Nanobody design against a SiaC family regulatory phosphoprotein domain

Target, a SiaC family regulatory phosphoprotein domain-containing protein from Gammaproteobacteria: MKFEKTQRTPLVELSPESCLIKGECYPENIAEWSGPVLESLKQTMVEADSEFKVDIELYYFNSSSAKFLFDFFEFLEGSSEEGKKIRINWRYRAEDDTMQEAGEDFQEDITACEFNLVIVEYPSEEQG

Starting nanobody: EVQLVESGGGLVQAGGSLRLSCVASGIEIEYRIMAWYRQPPGNERDWVATILFRRPKYADSVKGRFTVSRDNAKNTLYLQMNSLEPEDTATYYCWDRETDIWGQGTLVTVSS

Predicted structure:
Amino acid sequence: MKFEKTQRTPLVELSPESCLIKGECYPENIAEWSGPVLESLKQTMVEADSEFKVDIELYYFNSSSAKFLFDFFEFLEGSSEEGKKIRINWRYRAEDDTMQEAGEDFQEDITACEFNLVIVEYPSEEQG
Amino acid sequence: EVQLVESGGGLVQAGGSLRLSCVASGIEIEYRIMAWYRQPPGNERDWVATILFRRPKYADSVKGRFTVSRDNAKNTLYLQMNSLEPEDTATYYCWDRETDIWGQGTLVTVSS
């Protein structure tokens, strides 16, 4: 399942083995965007094997999207407690202090899943 | 309309304590990135503290003395200031990153 990136919402790619969330997240109505995303995740998790990888690389998200992220992680923790081995990679650019601090805050809260803070580097990062 | 209203400033002796409040309306402060800044008399506005979701971050000059927190039920951001020094004398401002809205400020004067 794929939710295409928009100006205000990230790319979401789902398979029985993985979830990718990449981009920016500040939709005008978080419930309208996130409802189908969470529903698809739940369906995918029913089909998933014992292992599931989650990669999150956000460059911006607003406060309503933070609530979605907490709900998203709560679901993953529940799935892990039911026997899935879930690994979450919070990916952030080295210069992005805000995303680093957000990842550290989530990592402190999440105990039922492996939660990794992963620095990503892009050559020349389009400085021009 | 979004508004931030600071209160709790006043005159305090060096070594004393004050708690500042920033009451928000038009937004819910839960999960928001918010900050305290201060402007000493005749100087530029300086960063004091930021709260991200659950983790605060502090300027070196206030670490260990100041604590930022929020009460979601009261929609209020707090700055607890302990061990106040004359150099902490400033107008203190509350700021919401998402809206880029500032409060009007509350004056803190620390006398020696």
């Amino acid at each position: 399942m794929k939710f295409e990136k928009t100006q205000r919402t990230p790319l979401v790619e789902l398979s029985p083995e993985s979830c990718l969330i990449k981009g920016e997240c500040y939709p005008e109505n978080i419930a309208e965007w996130s409802g189908p995303v969470l529903e698809s995740l739940k369906q995918t998790m029913v089909e998933a094997d014992s292992e599931f990888k989650v990669d999150i690389e956000l460059y911006y998200f607003n406060s309503s999207s933070a609530k979605f992220l907490f709900d998203f992680f709560e679901f993953l923790e529940g799935s892990s407690e039911e026997g899935k081995k879930i690994r979450i990679n919070w990916r952030y650019r080295a210069e992005d202090d805000t995303m680093q601090e957000a990842g550290e805050d989530f990592q402190e809260d999440i105990t039922a899943c492996e939660f990794n803070l992963v620095i990503v580097e892009y050559p020349s990062e389009e400085q021009g | 309309e979004v508004q931030l209203v600071e209160s709790g400033g006043g005159l305090v002796q060096a070594g004393g304590s004050l708690r500042l409040s920033c009451v928000a309306s038009g937004i819910e402060i839960e999960y928001r990135i918010m900050a305290w800044y201060r402007q000493p008399p005749g100087n530029e506005r300086d960063w004091v503290a930021t709260i991200l979701f659950r983790r605060p971050k502090y300027a070196d000059s206030v670490k260990g003395r100041f604590t930022v927190s929020r009460d979601n039920a009261k929609n209020t951001l707090y700055l607890q200031m302990n061990s106040l020094e004359p150099e902490d004398t400033a107008t203190y401002y509350c700021w919401d990153r998402e809206t880029d809205i500032w409060g009007q400020g509350t004056l803190v004067t620390v006398s020696s």

The target site comprised helical residues S63, A66, K67, F70, T98, E101, A102, D105, F106 and D109, with loop residues Y60, F61 and N62, placing a hydrophobic patch beside an acidic stretch. Numbering is sequential along each chain, without an antibody scheme. All structures and changes in binding were computed, not measured. Each mutant was built on and compared with the baseline, the best design up to that point.

1. Y31F and R32K in CDR1, with R97I in CDR3, decreased predicted affinity. Y31 had rested against target A66, K67 and F70, R32 had hydrogen-bonded to target S63, and R97 had grazed target T98. The mutant could not be placed reliably. Losing the hydroxyl or either guanidinium group may have mattered, but the effects could not be separated.

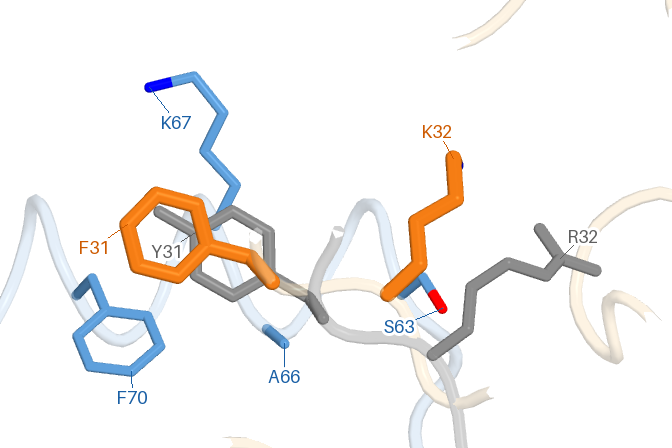
Y31F and R32K by target S63, A66, K67 and F70, with old side chains gray, new ones orange and target residues blue. In every panel, a dashed line is a polar contact in that particular model; some don't hold up in repeat predictions, and the text doesn't count them.

2. With L52G and F53M in CDR2 and D100Q in CDR3, the modelled interaction got weaker. L52 had lain against target E101, and F53 against target F61, A66, A102 and D105, while D100 had no lasting contact. No dependable pose emerged. Removing the leucine side chain and exchanging a rigid ring for flexible methionine plausibly loosened the packing.

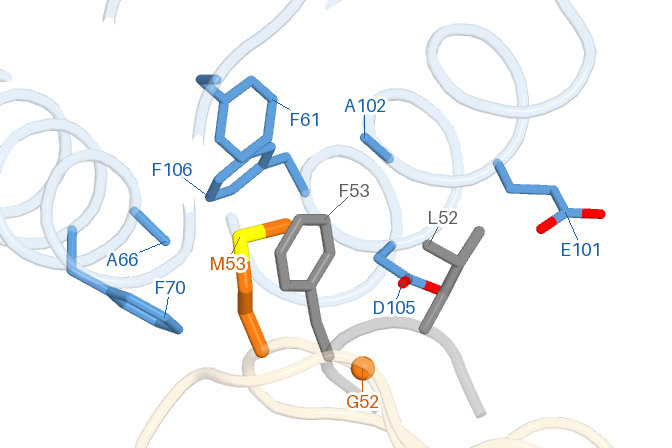
L52G and F53M near target F61, A66, E101, A102 and D105.

3. L52F and E98A lowered predicted affinity, leaving the binding mode uncertain. In CDR3, E98 had packed against target N62 and hydrogen-bonded to target S63, including its backbone. Alanine lacks the carboxylate for such bonds, and a ring at 52 may have crowded target E101. Either could have been responsible.

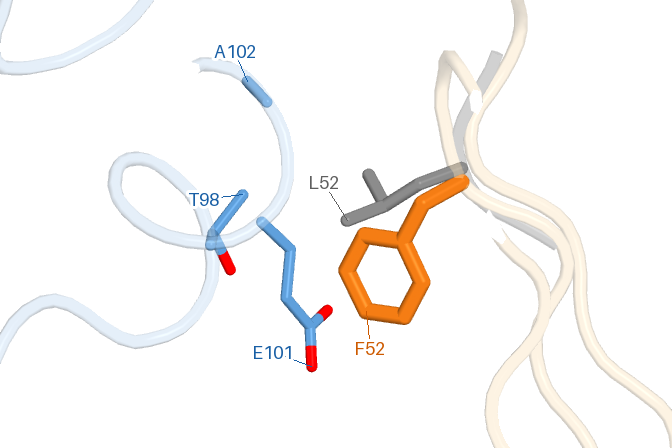
L52F, overlaid on the earlier pose, beside target T98, E101 and A102.

4. The pair Y31R and R54S weakened the modelled interaction. Arginine at 31 would have replaced a ring on target F70 with a positive charge near target K67. Serine at 54, in CDR2, could not keep the salt bridge to target D109. With no trustworthy pose, both explanations remained tentative.

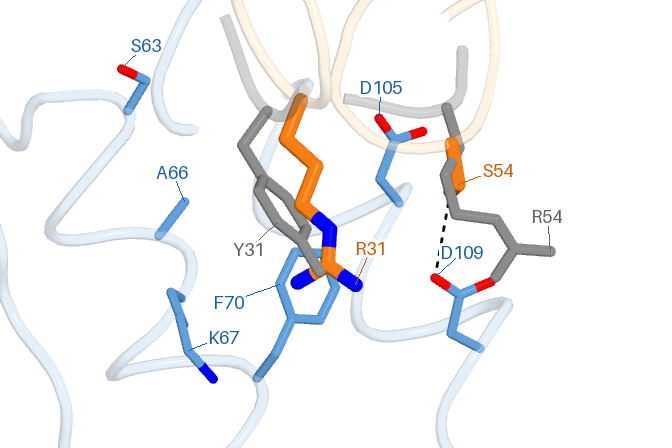
Y31R and R54S with target A66, K67, F70 and D109.

5. Predicted affinity increased with E28D and I33V, and this mutant became the baseline. Both replacements shortened a CDR1 side chain while keeping its character. Neither position touched the target consistently before or after, so their contacts did not explain the gain.

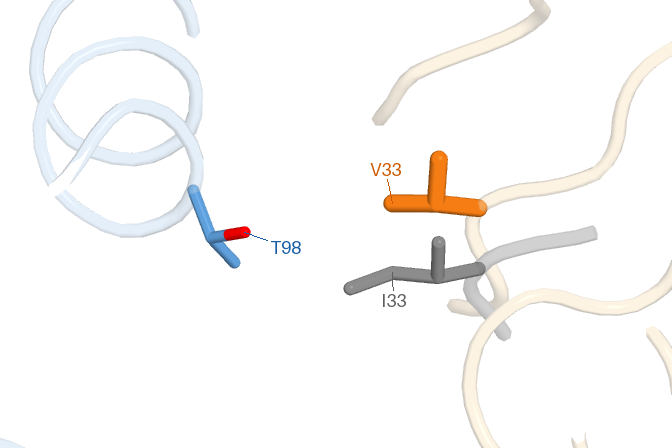
I33V and target T98.

6. F53L with E98Q made the modelled interaction much weaker, and no convincing pose was found. In the new baseline, F53 lay among target F61, A66, F70, A102, D105 and F106, a patch that smaller leucine might have filled poorly. Glutamine also removed the charge with which E98 had met the backbone of target S63.

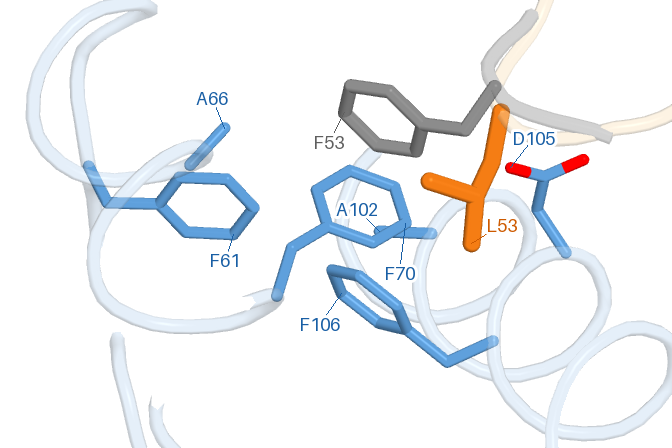
F53L, overlaid on the earlier pose, among target F61, A66, F70, A102 and F106.

7. E98L alone caused a large decrease in predicted affinity. E98 had sat against target N62 and hydrogen-bonded to the backbone of target S63, which a leucine side chain cannot do. The mutant's placement was uncertain, but the result suggested a need for glutamate's carboxylate, consistent with the alanine and glutamine mutants.

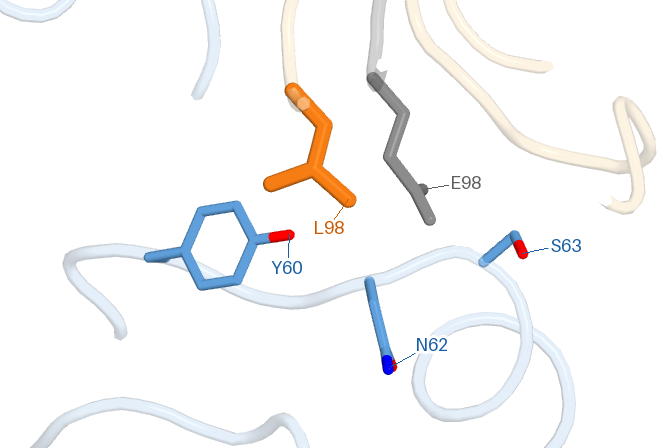
E98L near target Y60, N62 and S63.

8. R54Y strengthened the modelled interaction and was carried forward. By this stage R54 offered only a backbone hydrogen bond to target D105. Tyrosine kept it and added packing against target F70, D105, F106 and D109. Covering this partly aromatic surface probably outweighed the contacts lost between Y31 and target A66 and between F53 and the body of target D105.

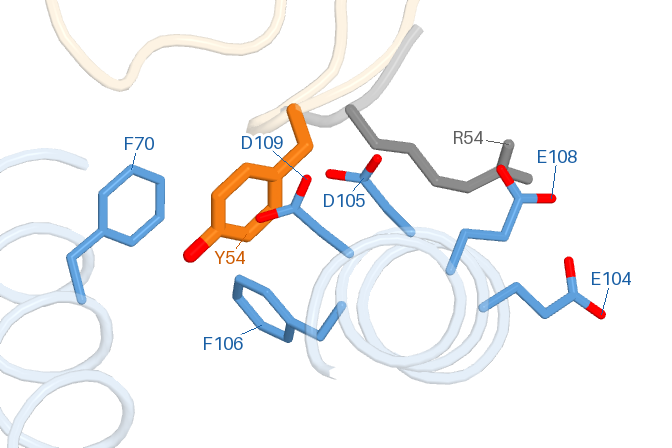
R54Y with target F70, D105, F106 and D109.

9. F53Y and R55G left predicted affinity about the same, so the baseline stayed. Y53 reproduced the contacts of F53. Glycine at 55, also in CDR2, gave up packing and a salt bridge with target E108 but kept the backbone bond to target D105. A hydrogen bond to target S63 was gained by R32 and lost by E98. The salt bridge appeared dispensable, unless another change offset its loss.

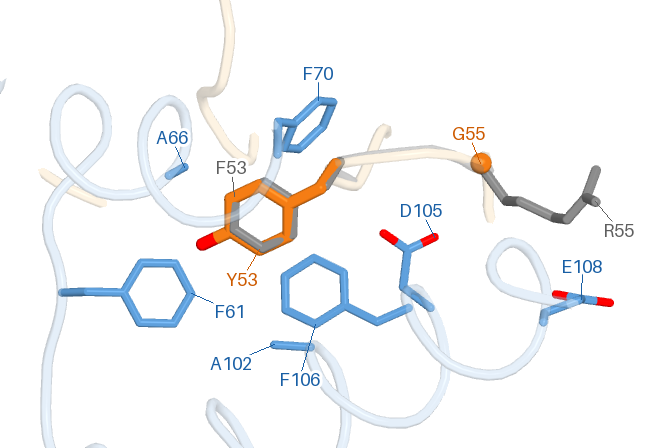
F53Y and R55G near target F61, F70, D105, F106 and E108.

10. The modelled interaction got stronger with E30Q, F53Y and Y54F, and all three entered the baseline. The rings at 53 and 54 kept their partners, except that Y53 left target A102. Position 30 in CDR1 went from brushing target S63 to brushing target F70, and R32 gained packing and a hydrogen bond with target S63. Shedding a negative charge near an acidic site may have helped, though no replacement could be credited individually.

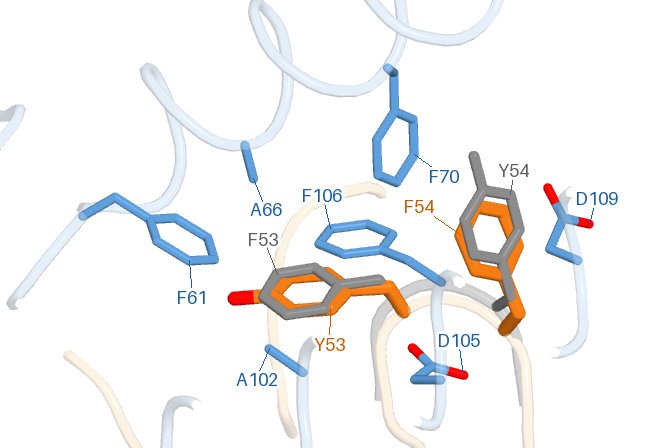
F53Y and Y54F against target F61, A66, F70, D105, F106 and D109.

11. L52G by itself sharply decreased predicted affinity, and the complex could no longer be modelled with confidence. L52 had packed against target E101 and D105. Glycine offered nothing to cover those side chains and may have made CDR2 too flexible. Together with the earlier phenylalanine mutant, this suggested that leucine's size suited the position.

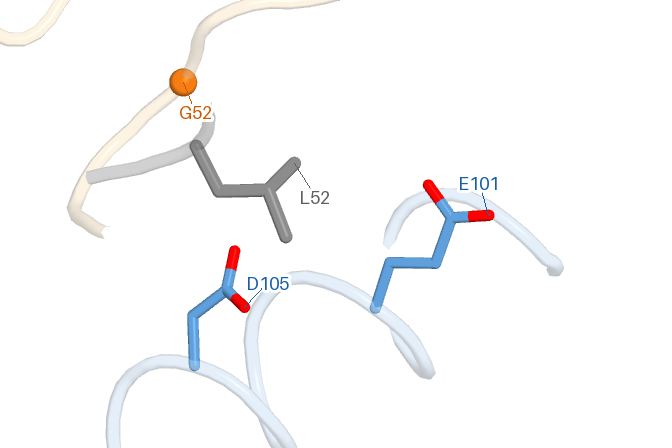
L52G beside target E101 and D105.

12. After R97Y, the modelled interaction was far weaker. R97 had by now formed a salt bridge with target E101, whereas neutral tyrosine only skimmed target T98. Y53 regained target A102, but Y31 lost packing on target S63 and R55 on target D105. The missing charge pair was the likeliest cause.

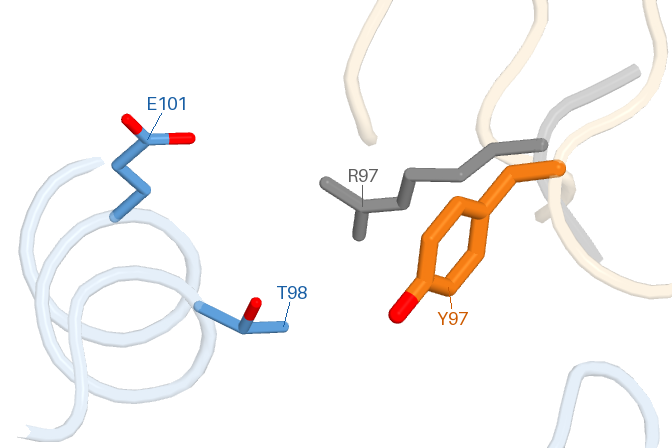
R97Y with target T98 and E101.

13. Q30E, Y53F and E98Q together greatly reduced predicted affinity and gave no reliable pose. The first two restored starting residues, at the edge of target F70 and on the hydrophobic patch respectively. The third neutralized the glutamate that had hydrogen-bonded to target S63. The earlier losses at 98 made E98Q the main suspect, although it was not isolated.

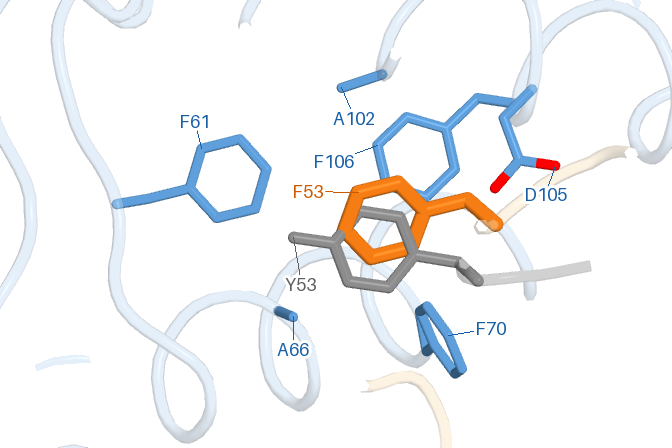
Y53F, overlaid on the earlier pose, among target F61, A66, F70 and F106.

14. Predicted affinity fell with F54A and R55G. Both positions kept their backbone bonds to target D105, but A54 packed only against target D109, giving up target F70, D105 and F106. G55 lost the arginine's packing and its salt bridge, now to target E104. Y53 picked up target A102, while Y31 lost target S63 and E98 lost target N62. The reduced packing probably went uncompensated in this loop.

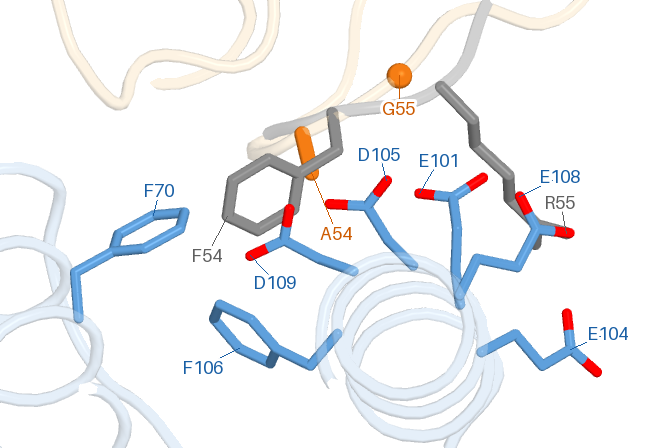
F54A and R55G near target F70, E104, D105, F106 and D109.

15. F54A with T99S also gave a weaker modelled interaction. A54 again held only target D109 and the backbone bond to target D105. R55 traded its salt bridge to target E104 for packing on target E108. Position 99 in CDR3 had no steady contact either way, which pointed to the missing ring as the more likely cause here.

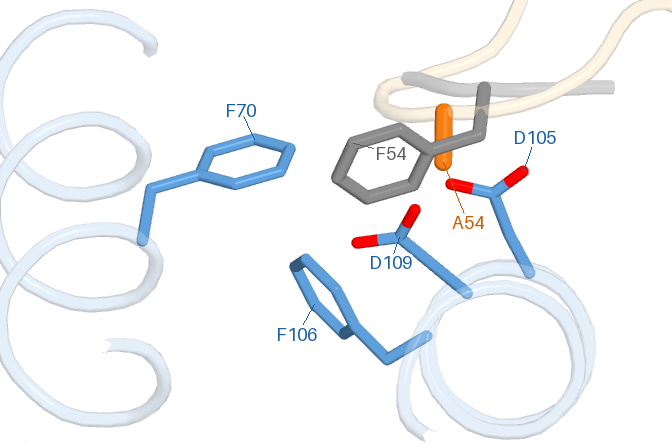
F54A with target F70, D105, F106 and D109.

16. F54A, R55G and P56T increased predicted affinity and were kept. A54 now reached target F70 as well as D109, Y53 gained target A102, and the backbone bonds to target D105 persisted. Y31 lost its packing on target S63, and R32 its hydrogen bond there. Only P56T distinguished this mutant from mutant 14, so it reversed the outcome, although position 56 had no stable contact. Releasing proline's constraint may have let the trimmed CDR2 settle more favorably.

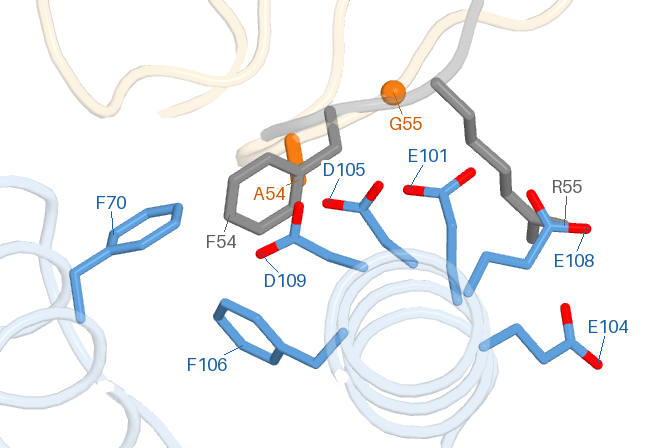
F54A and R55G near target F70, E104, D105, F106 and D109.

Mutant 16 was the best design overall, with a confidently modelled interface and predicted affinity far above the start. Relative to the starting nanobody, it carried E28D, E30Q, I33V, F53Y, R54A, R55G and P56T.

Final nanobody: EVQLVESGGGLVQAGGSLRLSCVASGIDIQYRVMAWYRQPPGNERDWVATILYAGTKYADSVKGRFTVSRDNAKNTLYLQMNSLEPEDTATYYCWDRETDIWGQGTLVTVSS

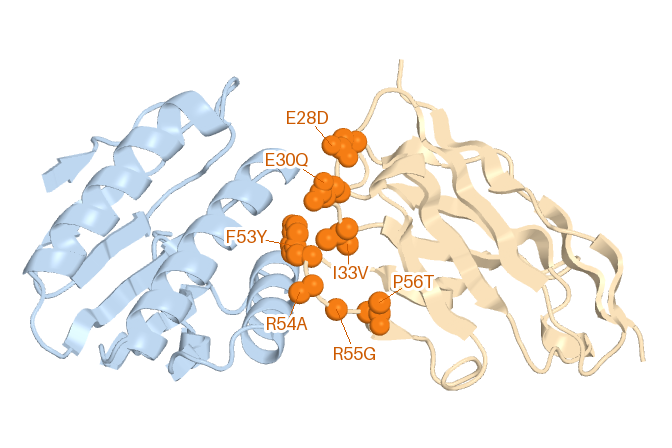
The final complex, with the target pale blue, the nanobody pale orange and side chains that differ from the start as orange spheres.

The predictions favored an interface centered on CDR2, with an aromatic residue at binder position 53 on target F61, A66, F70, A102 and F106, leucine at 52 against target E101 and D105, and the backbone of 53 to 55 hydrogen-bonded to target D105. Around this core, binder Y31 covered target K67 and F70, binder K57 and R97 paired with target E101, and binder E98 met target N62 and the backbone of S63. Position 54 favored a ring while P56 remained, and alanine gave a gain only alongside G55 and T56. The predictions argued against glycine at 52, losing the positive charge at 97, replacing the glutamate at 98, and trimming 54 with the proline still in place.